Engineer: The target is a four helix bundle protein from unclassified Candidatus Omnitrophota.

Target sequence: MNTFQDYQVWQKAHKLVLEIYKVTKDFPDSEKFGLVAQVRRSSSSICANIAEGYRKSTKDFIRYLDIAQASLEETKYHLILCKDLLYCSEDVFNELFVKTEEVGKMLQGLMVKLRHYK

Starting minibinder: MSKAIEEAKRYIREGKKEEAVEILIRLGGYPVDEKYFDKILKTKDVEEGIKIAEKYEEALEAQ

Structure prediction before any mutation:
Amino acid sequence: MNTFQDYQVWQKAHKLVLEIYKVTKDFPDSEKFGLVAQVRRSSSSICANIAEGYRKSTKDFIRYLDIAQASLEETKYHLILCKDLLYCSEDVFNELFVKTEEVGKMLQGLMVKLRHYK
Amino acid sequence: MSKAIEEAKRYIREGKKEEAVEILIRLGGYPVDEKYFDKILKTKDVEEGIKIAEKYEEALEAQ
């Protein structure tokens, strides 16, 4: 029996989430219930939606992957804000942003293939 | 990973190639060569289907 942890898209997204938690740990206390909470919530939602959909029919799983994609786009905005407010360096931002783009390509590729072979 | 591949192989042995392909699709990420899935669906030789699934696993691990 497989689990959502076997899915490469989940593995890549989970690593991204862990890195976001690490980077945001040192953000100002004033953001604890603001940007820190929001970016941690949006990024973890990527993984949560993949996990929620993994045992579903192909059609339903695609719907959860689409929701995960939306959470990924929200995460991209939060990361841009982290950079523009100078809470993280440009180098840290670029590293995280490349990882969001990789996860996005994986989500899109997975949805396209599931639709094609459905 | 190996557990999911073993389940896909079991489906191939049972002639349930569509079910096997769905497992393999969900495992993979970008880029994934669709030729693996097409070959499994088209082959009538169970052993060939098993070998294709094993090569797919190797390709995923090489990413």

Analyst: All structures and binding changes here are computed predictions, not laboratory measurements.

Engineer: What does E22D+Q63V do to the starting binder?

Analyst: Predicted binding is essentially unchanged. In binder helix 2, E22 hydrogen bonds to target T58, while the shorter D22 only grazes T58 and L114. At the binder's end, V63 gives up a faint contact with target Q8. Neither interaction seems essential. The starting design remains the parent sequence, the best so far, on which the next variant is built.

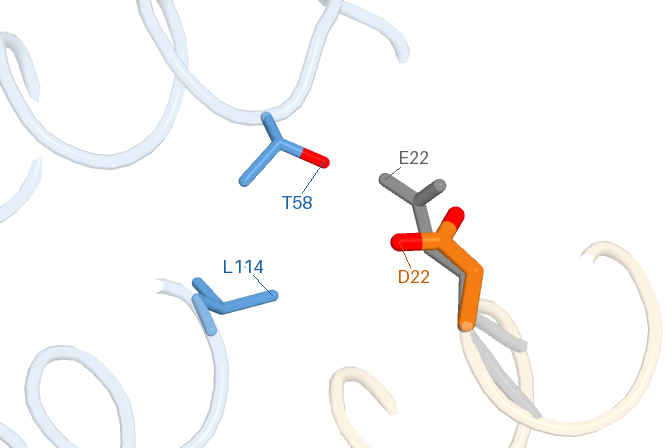
E22D beside target T58 and L114, with the old side chain gray, the new one orange and target residues blue. Here and below, any dashes link polar atoms that lie close in one sampled model; some don't hold up in repeat predictions, and the text doesn't count them.

Engineer: How about A4V+I25P?

Analyst: The variant scores far below the parent sequence, with no reliable binding pose. Before mutation, A4 in helix 1 touches target N2, and I25 in helix 2 rests against target L114 and Y117. Proline lacks the backbone NH a helix needs, making it the likelier culprit, though the mutations aren't separated.

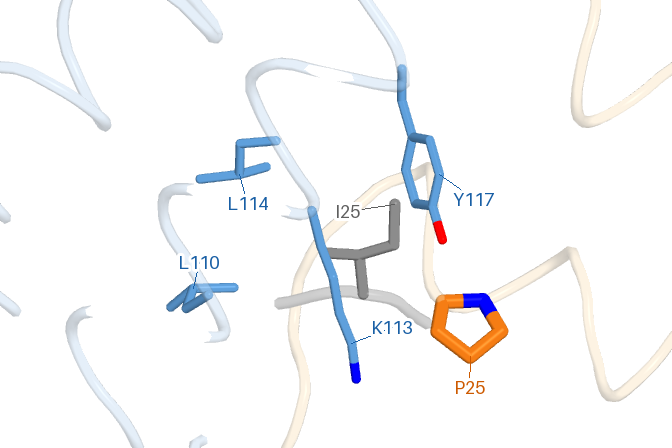
I25P with target L110, K113, L114 and Y117.

Engineer: And K3W+R26I?

Analyst: The modelled interaction gets much weaker, and the binder's placement becomes uncertain. K3 originally touches target M1. R26, in helix 2, does two jobs: it lies against target Y7 and F61, and it hydrogen bonds to the backbone of target Y54 and K56. Isoleucine's side chain cannot make those bonds, although the bulky tryptophan may contribute too.

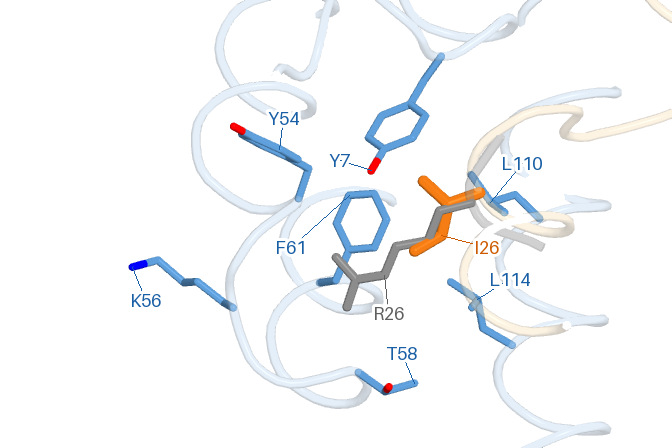
R26I with target Y7, Y54, K56 and F61.

Engineer: What happens with E34S+D38N in helix 3?

Analyst: Predicted binding is far weaker, with no dependable pose. In the parent sequence, E34 contacts target K113, and both E34 and D38 touch and hydrogen bond to target Y117, E34 through its backbone. Removing two negative charges near a target lysine plausibly hurts, but I can't divide the effect between them.

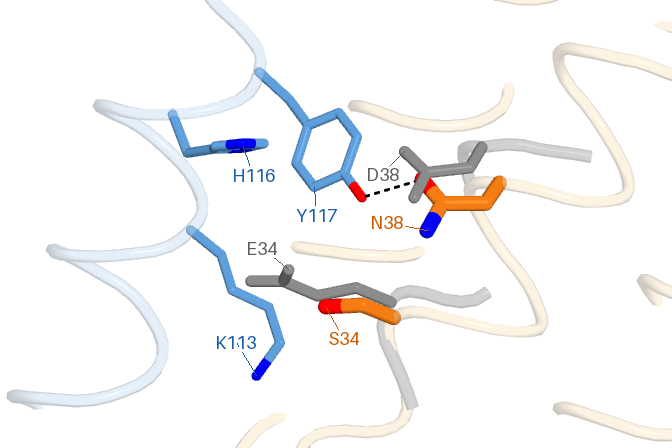
E34S+D38N near target K113, H116 and Y117.

Engineer: What about leucines, with A4L+R26L?

Analyst: This comes out far behind in the prediction, and no convincing complex emerges. Leucine could in principle cover target Y7 and F61, but it cannot replace R26's hydrogen bonds. Enlarging A4 next to target N2 may be a separate problem.

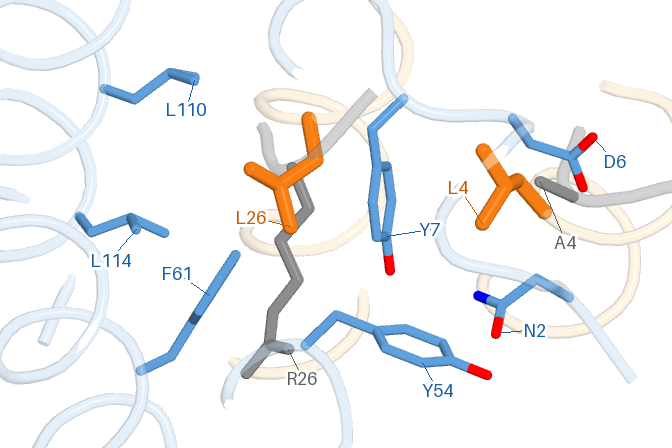
A4L+R26L with target N2, D6, Y7 and F61.

Engineer: How does F37L+D38K fare?

Analyst: It is predicted to bind much more weakly, without a trustworthy pose. Both original helix 3 residues lean on target Y117, and D38 also hydrogen bonds to it. The variant removes an aromatic partner for that tyrosine and replaces a hydrogen bond acceptor with a positive charge. Either could be costly.

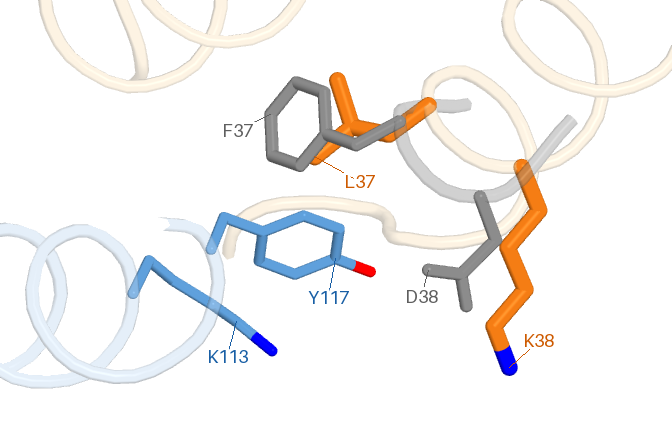
F37L+D38K beside target K113 and Y117.

Engineer: And K3A+E34D?

Analyst: Predicted binding is stronger, so this becomes the parent sequence. D34 keeps the contact and backbone hydrogen bond with target Y117 and forms a salt bridge with target K113, suggesting that the shorter acid places its charge better. A3 touches target N2 as well as M1. Nearby, binder E7 gains a hydrogen bond to target N2, while binder M1 loses its backbone bond to target D6. Either mutation could account for the gain.

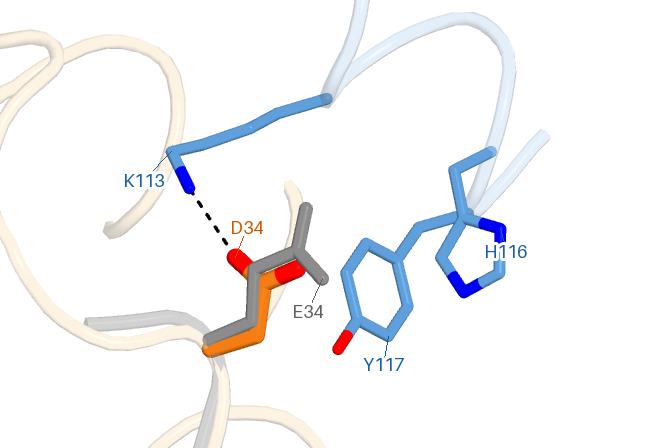
E34D with target K113, H116 and Y117.

Engineer: What does A4T+P31L do?

Analyst: The modelled interaction gets stronger, and both mutations are carried forward. Where A4 touched target N2, T4 hydrogen bonds to target D6, a natural pairing of hydroxyl and carboxylate. In the loop after helix 2, P31 had no consistent contact, whereas L31 sits against target Q8 and M106. Binder G29 also gains a backbone hydrogen bond to target K113, perhaps because the loop adjusts without proline.

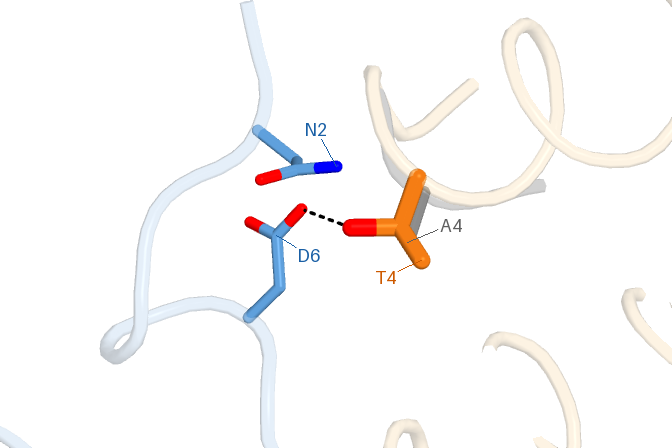
A4T near target N2 and D6.

Engineer: What about I23T+G49A?

Analyst: It scores above the parent sequence and replaces it. The contacts don't explain this, since neither position consistently touches the target before or after. Alanine generally suits a helix better than glycine, so G49A might steady helix 4, but that is only an inference.

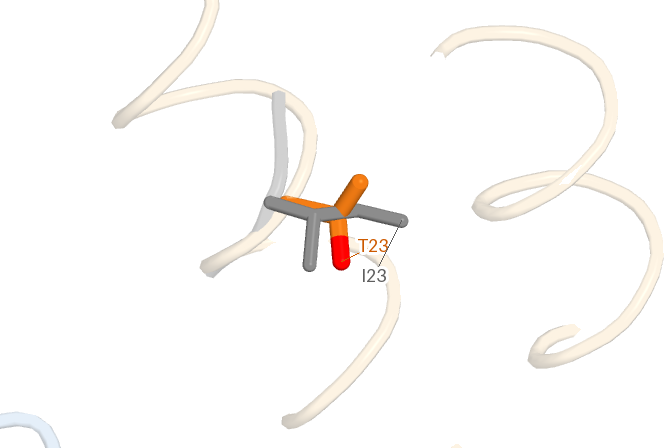
I23T, with no target residue close enough to be drawn.

Engineer: And R26A+Y30S?

Analyst: Predicted binding is much weaker, and the pose is no longer credible. Alanine removes most of the side chain that R26 uses for its aromatic contacts and hydrogen bonds. In the loop, Y30 had been covering target M106, G109 and L110 and hydrogen bonding to the backbone of target V9. Serine offers little nonpolar surface, so two contact sites are probably stripped at once.

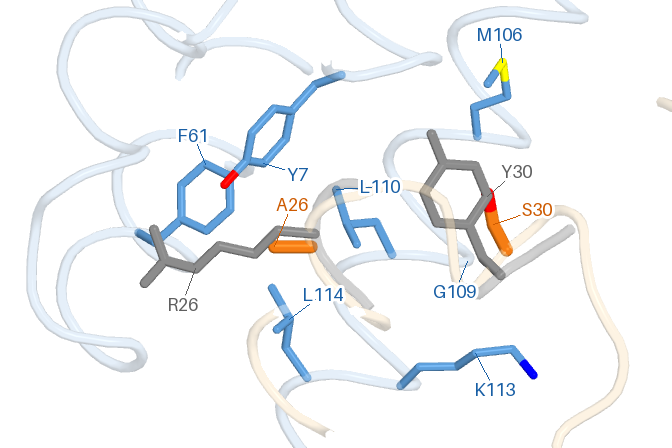
R26A+Y30S with target Y7, F61, M106, G109 and L110.

Engineer: How does E22L+A53V compare?

Analyst: This variant is predicted to bind more tightly and is the new parent sequence. E22 had contacted target T58 and L114, with a hydrogen bond to T58. L22 forgoes that bond and nestles against target T58, Y117 and K118. A tyrosine ring and a lysine's carbon chain are reasonable partners for leucine. Position 53, in helix 4, has no regular target contact with either residue, but could help indirectly.

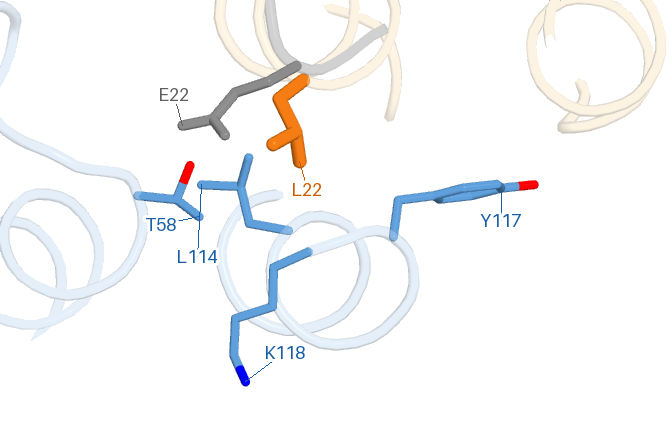
E22L with target T58, L114, Y117 and K118.

Engineer: What does Y30V do alone?

Analyst: It comes out ahead in the prediction and is kept. V30 retains the contacts with target M106 and G109, but loses the one with L110 and the hydrogen bond to V9. Meanwhile, binder D34 gains close contact with target K113. The gain belongs to this mutation, and a compact nonpolar side chain may let the loop and neighbouring helix settle better.

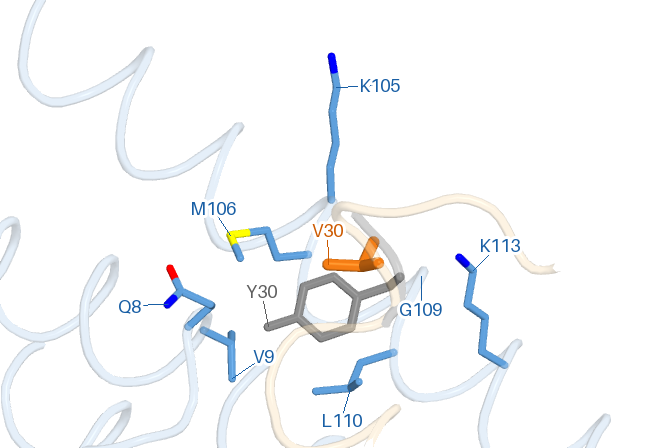
Y30V with target V9, M106, G109, L110 and K113.

Engineer: And E7M+R26N?

Analyst: The modelled interaction gets weaker. N26 still touches target Y7 and F61, but lacks R26's hydrogen bonds to the target backbone, which by now involve G53, Y54 and K56. Asparagine is polar but probably too short to reach. In helix 1, M7 drops a marginal contact with target N2, and binder S2 loses its hydrogen bond to target D6.

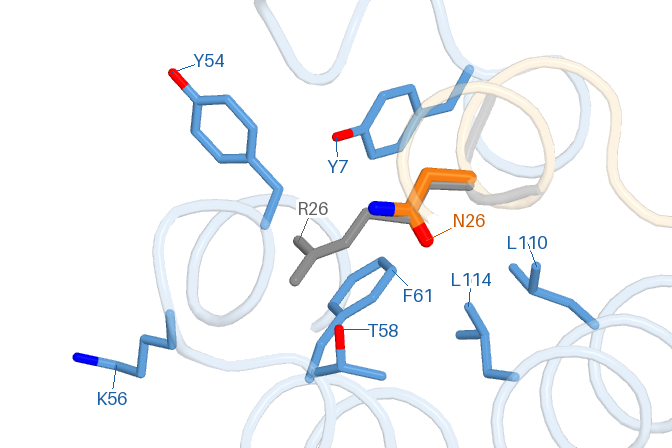
R26N with target Y7, Y54, K56 and F61.

Engineer: What happens with E7D+G29E?

Analyst: It scores well below the parent sequence. D7 loses the slight contact with target N2, while E29 keeps the loop's backbone hydrogen bond to target K113. The other losses are scattered: binder T4 no longer rests against target D6, R26 loses its bond to target G53, and D34 its contact with target Y117. Replacing a flexible glycine may shift the loop, though E7D could share responsibility.

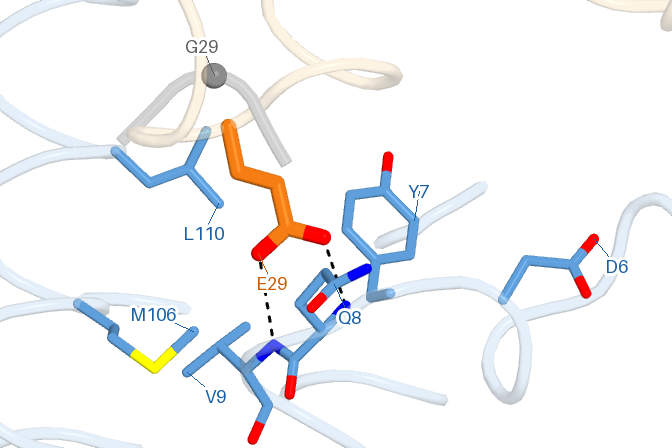
G29E with target D6, Y7, Q8, V9, M106 and L110.

Engineer: How about R26Y+L60E?

Analyst: Predicted binding is far weaker. Y26 touches target Y7, F61, L110 and L114, but makes none of arginine's hydrogen bonds to the target backbone. In helix 4, E60 only brushes target Q8, where L60 sat snugly. Binder S2 and T4 also lose their hydrogen bonds to target D6. Binder L27, D34 and F37 gain interactions, but these apparently don't make up for the lost polar anchors.

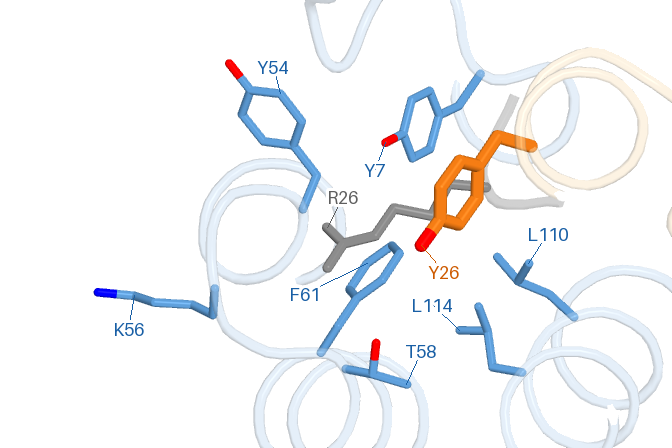
R26Y with target Y7, Y54, K56, F61, L110 and L114.

Engineer: And L22Y+G28L?

Analyst: It falls far behind in the prediction, with no well-defined pose. Tyrosine may be too large for L22's place among target T58, Y117 and K118. Alternatively, G28, which only skims target Q8, may give the loop a backbone shape that leucine resists. This pair can't distinguish those explanations.

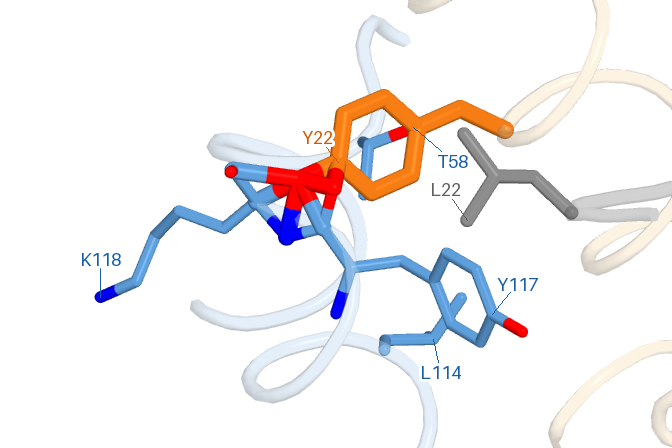
L22Y with target T58, L114, Y117 and K118.

Engineer: What about the charge reversals R26E+D34K?

Analyst: The variant is predicted to bind far more weakly. E26 stays against target Y7 and F61 and hydrogen bonds to Y7, but loses the bonds to the target backbone. A carboxylate cannot donate to backbone carbonyls as arginine can. K34 loses the salt bridge with target K113, which it would tend to repel, and hardly reaches target Y117.

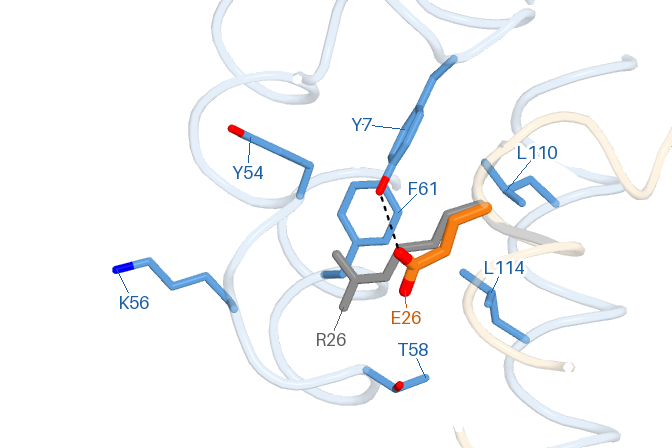
R26E with target Y7, Y54, K56 and F61.

Engineer: What does A3E do?

Analyst: It scores about level with the parent sequence, which stays unchanged. A3 only lightly contacts target M1, N2 and D6. E3 touches target T3 and makes a backbone hydrogen bond to target D6, yet with no clear benefit, suggesting some tolerance at this position.

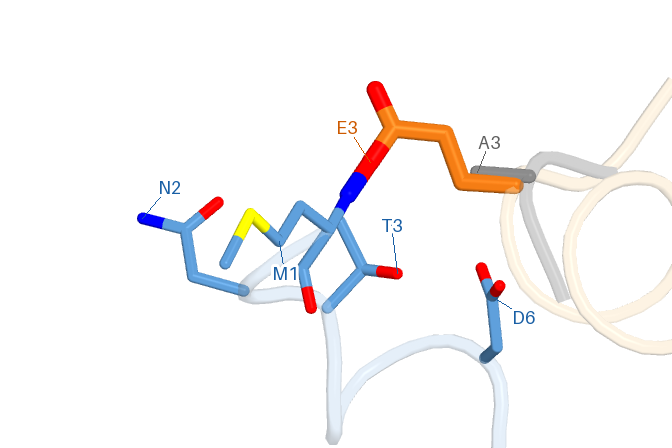
A3E with target M1, N2, T3 and D6.

Engineer: Which design is best overall?

Analyst: The one carrying K3A+A4T+E22L+I23T+Y30V+P31L+E34D+G49A+A53V. Its predicted binding is far stronger than the starting design's, and its interface is modelled with confidence.

Final sequence: MSATIEEAKRYIREGKKEEAVLTLIRLGGVLVDDKYFDKILKTKDVEEAIKIVEKYEEALEAQ

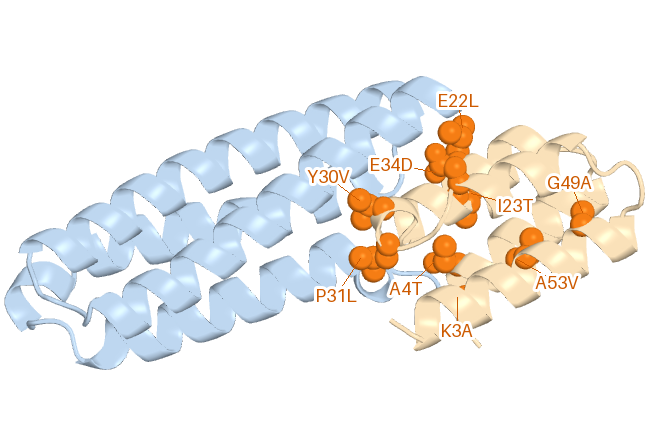
The whole final complex, with the target pale blue, the binder pale orange and side chains that differ from the start as orange spheres.

Engineer: So what does this target want from a binder?

Analyst: The predictions favor arginine at binder position 26, lying against target Y7 and F61 while hydrogen bonding to the backbone of G53, Y54 and K56. Every variant replacing it falls behind, although each carries a second mutation.

They also favor surrounding target Y117 with nonpolar binder residues V21, L22, I25, F37 and L41, plus a hydrogen bond from D38. A short acid at position 34 pairs with target K113, which also takes backbone hydrogen bonds from binder G29 and V32. In that loop, compact V30 and nonpolar L31 cover target M106.

Near the target's N-terminus, the predictions favor small hydroxyl side chains, binder S2 and T4, facing target D6. Binder L27 bonds backbone to backbone with target Q8, and L60 rests against that same residue.

With the caution that paired mutations blur the causes, the predictions argue against proline in helix 2, larger residues at binder glycines 28 and 29, tyrosine at 22, and removing or reversing the negative charges at 34 and 38.